# Side-chain changes in a minibinder for a sigma-70 region 2 domain

The target was an RNA polymerase sigma-70 region 2 domain-containing protein from Eubacteriales: MKEVFRLDNKRLDILIARIKESGDETAFAEFYELTSKGLFSYLLSIVRRREVAEDLMQDTYVRFRQSVQSYKSGNPAAFLIEIGKNIAFNHIKRAKYETATDFSEWEPVSGEKSVEELADTTVTDAMKKVLTADEAQIVMLYVVAGFKHREIAEIVKKPVGTVLWTYNNSLKKLRKYLKEEQA

The starting design was a 64-residue minibinder: MTAEELRERFKEYLARRYRETGDEEEIFALRGIFALYAYLVRGMDIDEVRRAFIEEVFDEARRQ

Folding the sequences together gives this model.
């Protein structure tokens, strides 16, 4: 079975170099085409709303272009994902501040939860209860965004053995939590 | 709802989404959430569910 998306860091580094040197719009367009689906999937896993994920993806590329001069070669996927992560988490924080009373009222608008929302609520609640933010990031990068453990290791700047152990240990903690809660 | 019933419901939902949007990347992202849910609720292997579930989604989408 193939991964959902593949990020070829060598090709991406070539494109970034052209963007840095000349603001090459053709190179940016190709960079966007190669990365946007993976970034969208990652952002969607965080914000759970397609329209919001699309807006945050646009914001991520704006910030990427503002930050590209500081990029060093080797891992452009990590560079882009880190920007997207920060933007998504800032959005969540701002949304809670701006709409703290409105979110409880907003949920009654639906009145019925889809199967998708039920699965997401179970996953999100368990992760919030038993995982640190770093552990949750590793799990979501692997399971949802489809990064390999070596790629995740580069993104989170940890040895791949640590990433593997953290991933497996996090899954065990989540599973144990749900078994105990059902008992 | 049994694990099998829930899995069928997720398959049907994702197949409908794919027929409507043609967006494989969205389906791959959403299957990850379902695979994690299946692990948490039923102890199923995440990698196996991710692989098997996506094939079933595309098979279901083609049937209609």
């Amino acid at each position: 079975m193939k991964e959902v998306f593949r990020l070829d860091n060598k090709r991406l580094d070539i494109l970034i170099a052209r963007i840095k040197e000349s603001g090459d719009e053709t190179a940016f367009a190709e960079f966007y085409e190669l990365t946007s689906k993976g970034l969208f999937s990652y952002l969607l896993s965080i914000v759970r709303r397609r329209e919001v994920a699309e807006d945050l993806m646009q914001d991520t590329y704006v910030r990427f272009r503002q930050s590209v001069q500081s990029y060093k070669s080797g891992n452009p996927a990590a560079f882009l994902i880190e920007i997207g992560k920060n933007i998504a988490f800032n959005h969540i924080k701002r949304a809670k501040y701006e709409t703290a009373t409105d979110f409880s009222e907003w949920e009654p608008v639906s009145g019925e939860k889809s199967v998708e929302e039920l699965a997401d609520t179970t996953v999100t609640d368990a992760m919030k209860k038993v995982l640190t933010a770093d552990e949750a990031q590793i799990v979501m990068l692997y399971v949802v965004a489809g990064f390999k453990h070596r790629e995740i290791a580069e993104i989170v700047k940890k040895p791949v053995g640590t990433v593997l152990w953290t991933y497996n240990n996090s899954l065990k903690k989540l599973r144990k939590y749900l078994k105990e809660e059902q008992a | 709802m049994t694990a099998e019933e829930l899995r069928e419901r997720f398959k049907e939902y994702l197949a409908r989404r794919y027929r409507e949007t043609g967006d494989e990347e969205e389906i791959f992202a959403l299957r990850g959430i379902f695979a994690l849910y299946a692990y948490l609720v039923r102890g199923m292997d995440i990698d196996e569910v991710r692989r098997a579930f996506i094939e079933e989604v595309f098979d279901e989408a083609r049937r209609q």

The target site was largely helical, with a nonpolar patch (Val123, Leu171, Leu174, Leu178), a stretch from Lys37 to Arg50, a helix bearing Glu116 and Ala119, and the N-terminal residues. The binder laid its second helix across the site, flanked by its first and third. All structures and binding effects here were computed and would need experimental confirmation. Each variant was compared with its parent, the best design up to that point.

## Arg50→Lys

Carrying Arg50→Lys, the modelled complex appeared about as stable as the parent's. In the binder's third helix, arginine had formed a salt bridge with target Glu3, whereas lysine hydrogen-bonded to the backbone of target Val143. One polar contact seemingly compensated for the other, and the parent was retained.

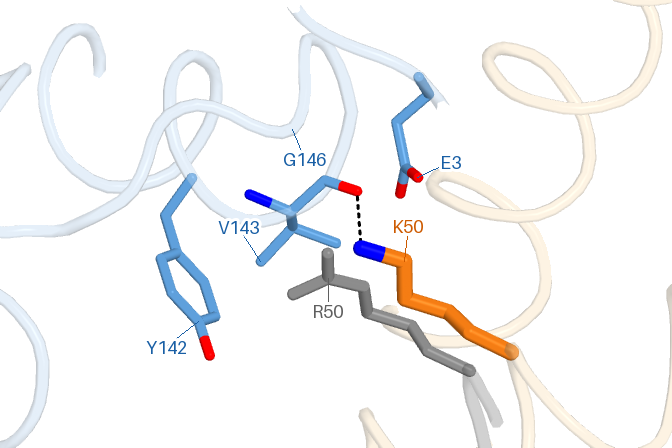
Arg50→Lys near target Glu3 and Val143, with the old side chain gray, the new one orange and target residues blue. Throughout, dashed lines are the polar contacts of just the one model drawn; a bond that most other predictions lack is treated as absent in the text.

## Arg9→Leu/Leu40→Trp

With Arg9→Leu/Leu40→Trp in place, predicted binding was far weaker. Arg9, in the first helix, had rested on target Val115. Leu40, in the second, had nestled against target Val123, Leu174 and Leu178, its backbone hydrogen-bonded to target Arg175. The variant could not be placed reliably. Tryptophan may have been too bulky, although its effect was not isolated.

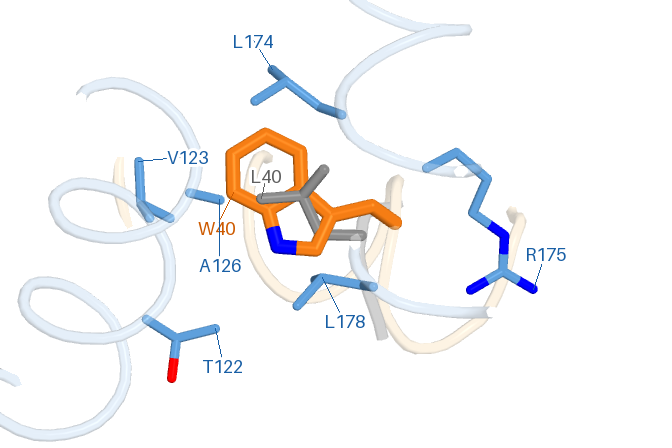
Leu40→Trp, overlaid on the parent's pose, near target Val123, Leu174 and Leu178.

## Leu40→Tyr/Arg50→Met/Glu55→Val

Against the parent, Leu40→Tyr/Arg50→Met/Glu55→Val likely lost by a wide margin, and no dependable binding mode emerged. The changes brought a polar-tipped ring to the nonpolar patch, removed the charge paired with target Glu3, and shortened a third-helix side chain that had touched target Met1. Any could have contributed.

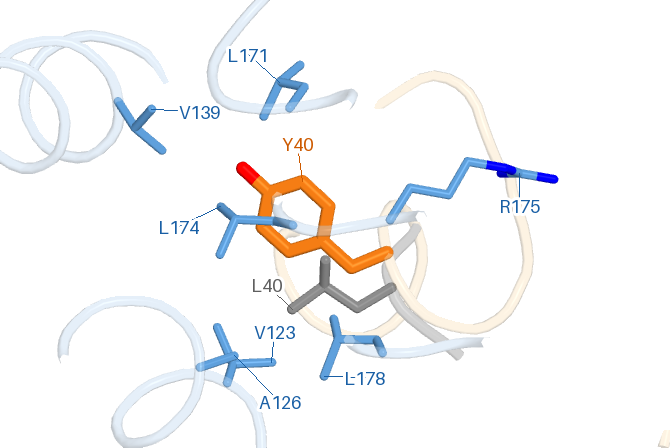
Leu40→Tyr near target Val123, Leu171, Leu174 and Leu178.

## Leu40→Gln

Taken alone, Leu40→Gln was predicted to hurt binding severely, leaving the binder's placement uncertain. Glutamine is close to leucine in size, so polarity was the probable cause: an amide buried among hydrocarbon side chains gives up water without gaining hydrogen-bond partners.

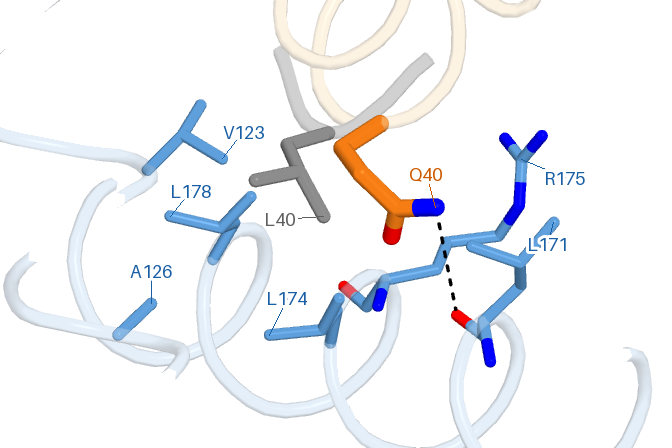
Leu40→Gln near target Val123, Leu174 and Leu178.

## Leu40→Ile

The computed effect of Leu40→Ile was neutral. Isoleucine preserved leucine's packing and backbone hydrogen bond, while neighboring binder Val41 reached target Leu178. The position apparently tolerated different branching if size and hydrophobicity were conserved. Leucine was kept.

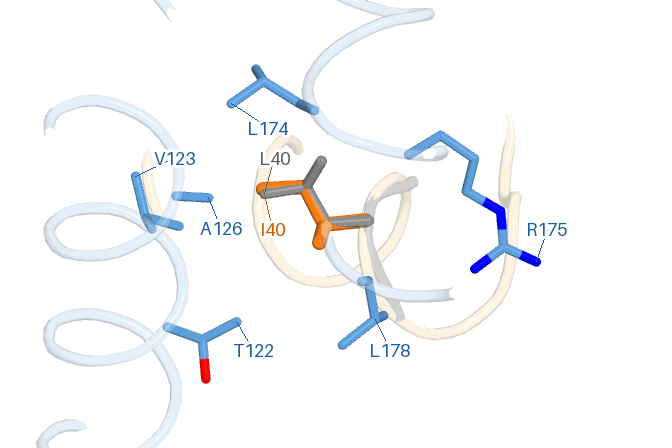
Leu40→Ile near target Val123, Leu174, Arg175 and Leu178.

## Leu36→Phe

Carrying Leu36→Phe, the modelled complex appeared far less stable. Leu36, a helical turn from Leu40, had fitted against target Val123 and Val139, but the variant found no convincing position. Since phenylalanine is also nonpolar, its larger, rigid ring was the likely obstacle.

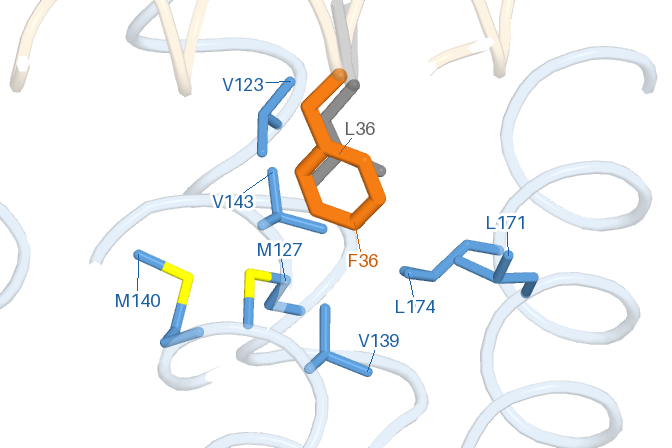
Leu36→Phe near target Val123, Met127 and Val139.

## Ala29→Met

With Ala29→Met in place, predicted binding was stronger, and this variant became the parent. The second-helix alanine had touched only target Ser41; methionine extended to target Leu44, Ser45 and Val144, plausibly filling unused space. Binder Arg9 and Glu24 also gained salt bridges to target Glu116 and Lys37, respectively, while binder Tyr13 lost its hydrogen bond to Glu116.

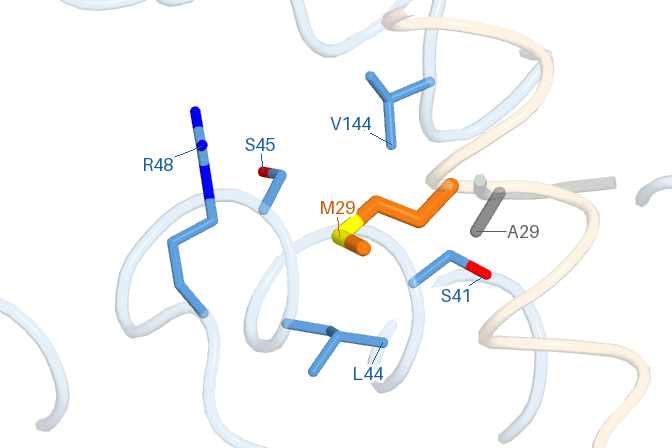
Ala29→Met near target Ser41, Leu44, Ser45 and Val144.

## Tyr13→Trp/Glu25→Pro

Against the parent, Tyr13→Trp/Glu25→Pro likely won by a wide margin, and both changes were carried forward. In the first helix, tryptophan kept tyrosine's contact with target Glu116 and added target Trp106. Proline kept glutamate's packing against target Lys37 and Phe40 and added target Ser41.

A broader ring can bury more surface, and proline can brace the first turn of a helix, where this one sat. Either could have outweighed the accompanying loss of backbone hydrogen bonds to target Arg175.

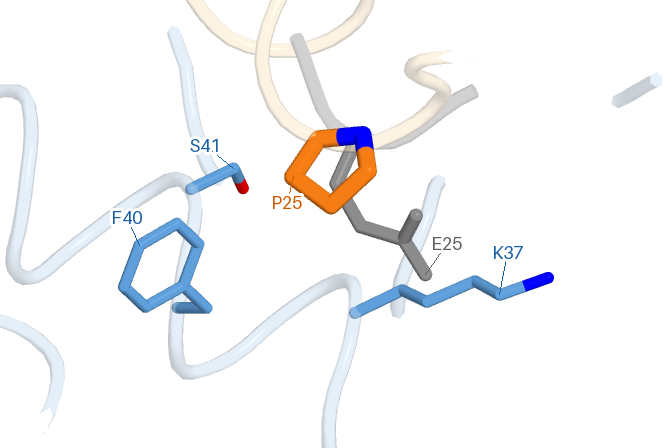
Glu25→Pro near target Lys37, Phe40 and Ser41.

## Phe34→Arg/Tyr39→Phe

Together, Phe34→Arg/Tyr39→Phe were predicted to hurt binding badly, and no trustworthy complex resulted. On the second helix, Phe34 had covered target Glu116 and Ala119, and Tyr39 had lain against target Leu171 and Arg175. Arginine might have paired with the nearby acid, but perhaps could not replace the ring's packing. The missing tyrosine hydroxyl may also have mattered.

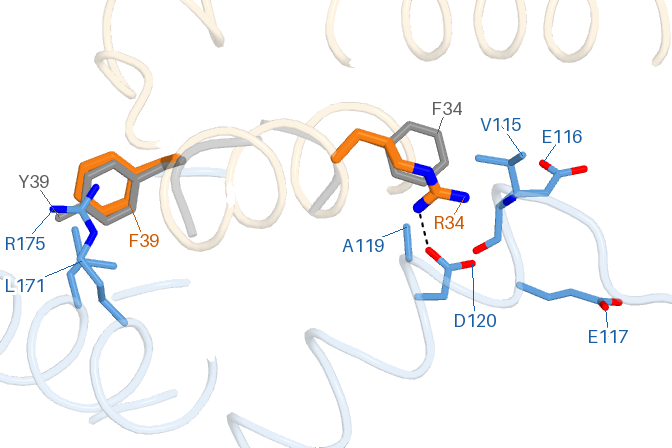
Phe34→Arg/Tyr39→Phe near target Glu116, Ala119, Leu171 and Arg175.

## Arg17→Lys/Met29→Leu/Ile46→Met

The computed effect of Arg17→Lys/Met29→Leu/Ile46→Met was strongly unfavorable. Lys17, in the first helix, failed to keep arginine's salt bridge to target Glu105. Leu29 retained most of methionine's contacts but traded target Phe103 for Val144. In the third helix, Met46 packed against target Val143 and Leu171, which isoleucine had only grazed, while binder Arg50 lost its hydrogen bond to the Val143 backbone. The added packing seemingly could not offset the losses.

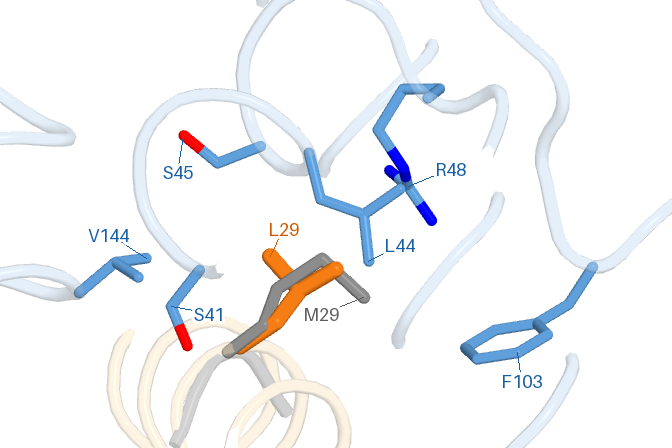
Met29→Leu near target Leu44, Arg48, Phe103 and Val144.

## Phe34→Glu/Leu36→Val/Asp47→His

Carrying Phe34→Glu/Leu36→Val/Asp47→His, the modelled complex appeared far less stable and its arrangement was uncertain. Glutamate put negative charge where the ring had met target Glu116, and valine shortened the reach toward target Val123. Histidine replaced a third-helix aspartate that had hydrogen-bonded to target Tyr142. Each was a plausible liability.

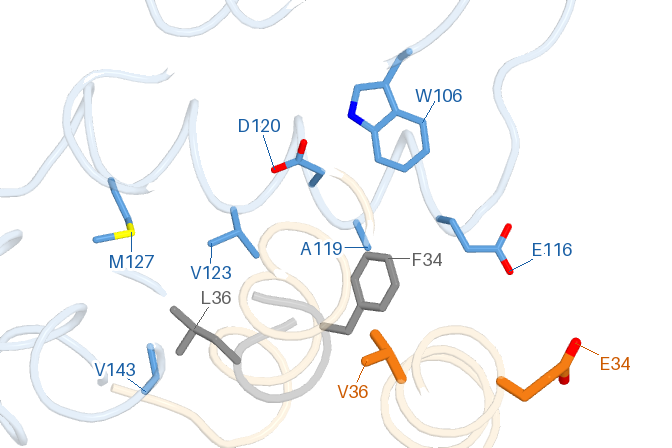
Leu36→Val and Phe34→Glu, overlaid on the parent's pose, near target Glu116, Ala119 and Val123.

## Arg31→Tyr/Ile33→Lys/Leu36→Glu

With Arg31→Tyr/Ile33→Lys/Leu36→Glu in place, predicted binding was far weaker, with no credible docking. Arg31 had hydrogen-bonded to the backbone of target Lys2, and its second-helix neighbors Ile33 and Leu36 had both contacted target Val123. Burying charges against that valine was probably costly, even with target Asp120 near the new lysine.

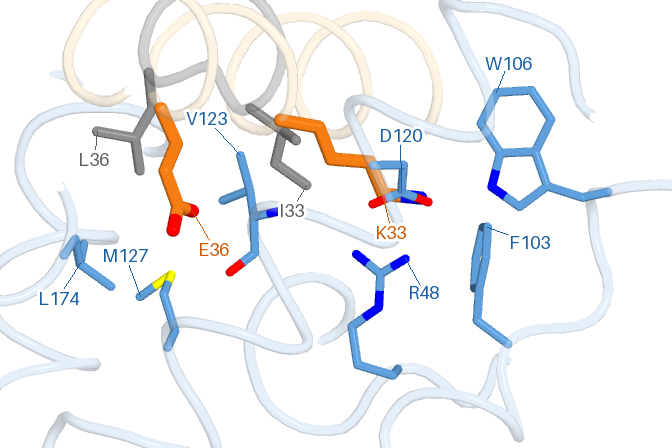
Ile33→Lys and Leu36→Glu, overlaid on the parent's pose, near target Asp120, Val123 and Met127.

## Arg31→Asn/Arg50→Asp

Against the parent, Arg31→Asn/Arg50→Asp likely lost on binding. Neither shorter side chain held a lasting contact. The hydrogen bond to target Lys2 disappeared, as did binder Arg50's salt bridge to target Glu3 and its backbone hydrogen bond and packing at target Val143. Aspartate may also have been repelled by Glu3.

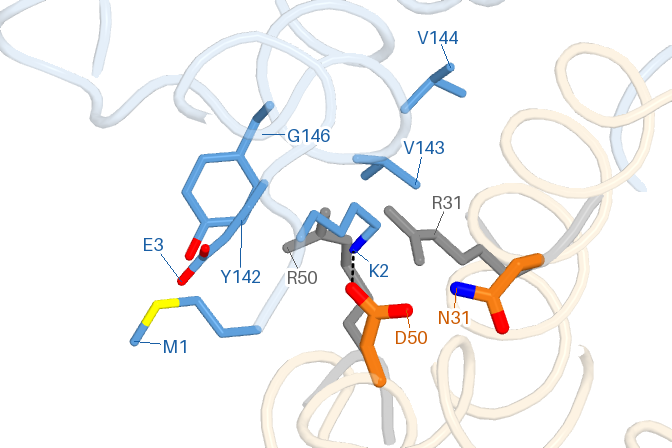
Arg50→Asp and Arg31→Asn near target Lys2, Glu3 and Val143.

## Glu24→Asp/Phe28→Tyr

Together, Glu24→Asp/Phe28→Tyr were predicted to leave binding essentially unchanged, so the parent stood. Early in the second helix, Asp24 lost glutamate's salt bridge to target Lys37, but binder Asp23 took it over, abandoning target Arg50. Of phenylalanine's contacts with target Met1, Val4, Lys37 and Ser41, Tyr28 kept only Val4. The contacts did not explain why this cost so little.

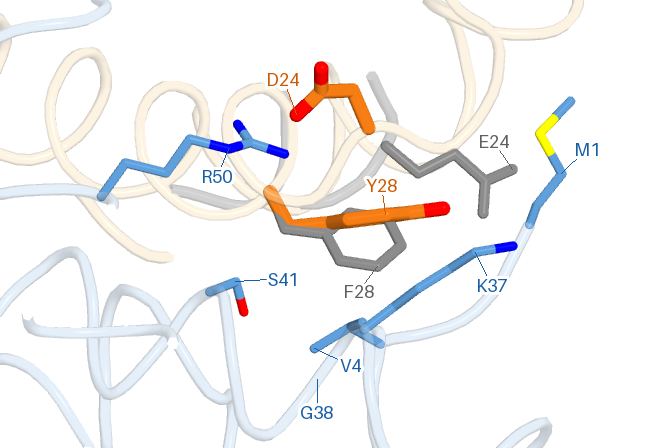
Phe28→Tyr and Glu24→Asp near target Val4, Lys37 and Arg50.

## Ile33→Val/Tyr39→Leu

The computed effect of Ile33→Val/Tyr39→Leu was strongly unfavorable. Valine still touched target Asp120 and Val123, while leucine kept target Leu171 but lost Arg175. Both side chains were smaller and may have packed more loosely, though these modest contact changes hardly accounted for the size of the drop.

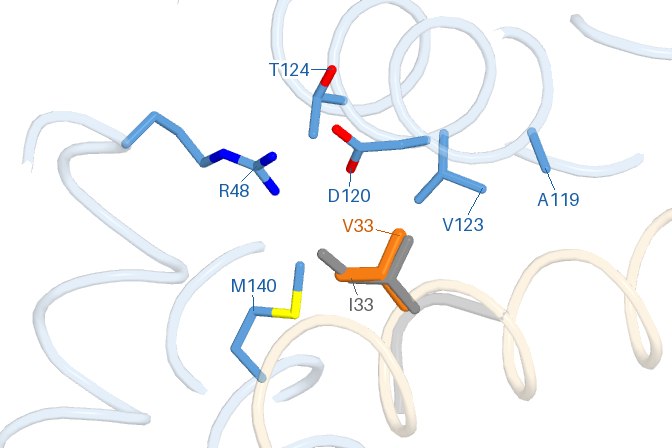
Ile33→Val near target Asp120, Val123 and Met140.

## Phe10→Leu/Arg31→Ile/Asp45→Ser

Carrying Phe10→Leu/Arg31→Ile/Asp45→Ser, the modelled complex appeared more stable, and all three changes were adopted. In the first helix, Leu10 kept target Glu116 but gave up phenylalanine's contacts with target Val115 and Ala119. Ile31 lost the hydrogen bond to target Lys2, and loop position 45 made no persistent contact before or after.

The benefit may have been indirect: binder Glu24 gained a salt bridge to Lys2, binder Phe28 packed against that lysine, and the backbone of binder Pro25 hydrogen-bonded to target Ser41.

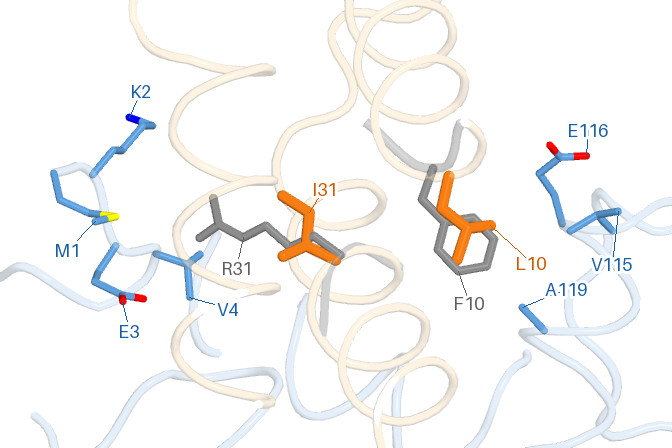
Phe10→Leu and Arg31→Ile near target Lys2, Val115, Glu116 and Ala119.

## Leu10→Phe/Tyr39→Leu

With Leu10→Phe/Tyr39→Leu in place, predicted binding was far weaker. The restored phenylalanine regained target Ala119, and Leu39 touched target Leu171 as tyrosine had. However, the binder's third helix lost packing against target Met1, Lys2 and Tyr142. The recurrence of Tyr39→Leu in a large loss cast suspicion on it, although it was never tested alone.

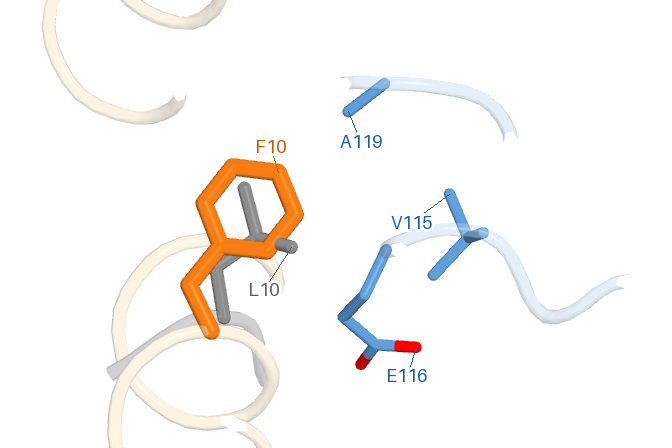
Leu10→Phe near target Val115, Glu116 and Ala119.

## The final design

The best design combined Phe10→Leu/Tyr13→Trp/Glu25→Pro/Ala29→Met/Arg31→Ile/Asp45→Ser. It had a confidently modelled interface and was predicted to bind far better than the start.

Its sequence was: MTAEELRERLKEWLARRYRETGDEPEIFMLIGIFALYAYLVRGMSIDEVRRAFIEEVFDEARRQ

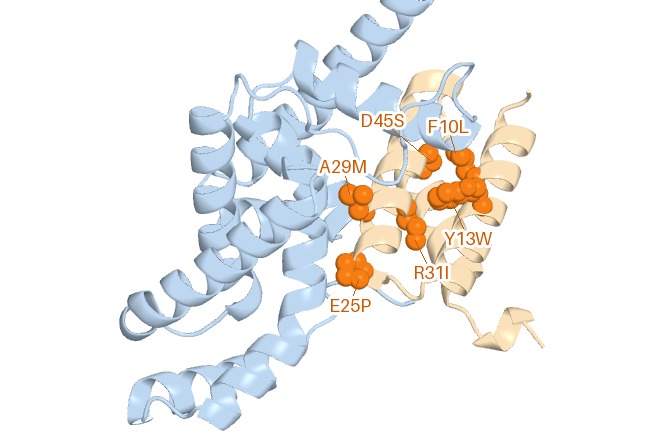
The final complex, with the target pale blue, the binder pale orange and side chains that differ from the start as orange spheres.

## What the target wanted from a binder

The predictions favored a close-fitting nonpolar face on the binder's second helix: leucine or isoleucine at 40 against target Leu174 and Leu178, leucine at 36 against target Val123, and methionine over alanine at 29, reaching target Leu44. Variants combining several changes gave less direct support for keeping Ile33, Phe34 and Tyr39, and for Trp13 beside target Trp106 and Pro25 beside target Phe40.

Around this core, the models favored complementary charges: arginine or lysine at binder position 50, near target Glu3 and the Val143 backbone, and an acid at 23 or 24 for target Lys37. They disfavored a polar side chain at 40 and an aromatic ring at 36. More tentatively, they argued against large rings at 40, charges at 33, 34 or 36, an acid at 50, and replacing Tyr39.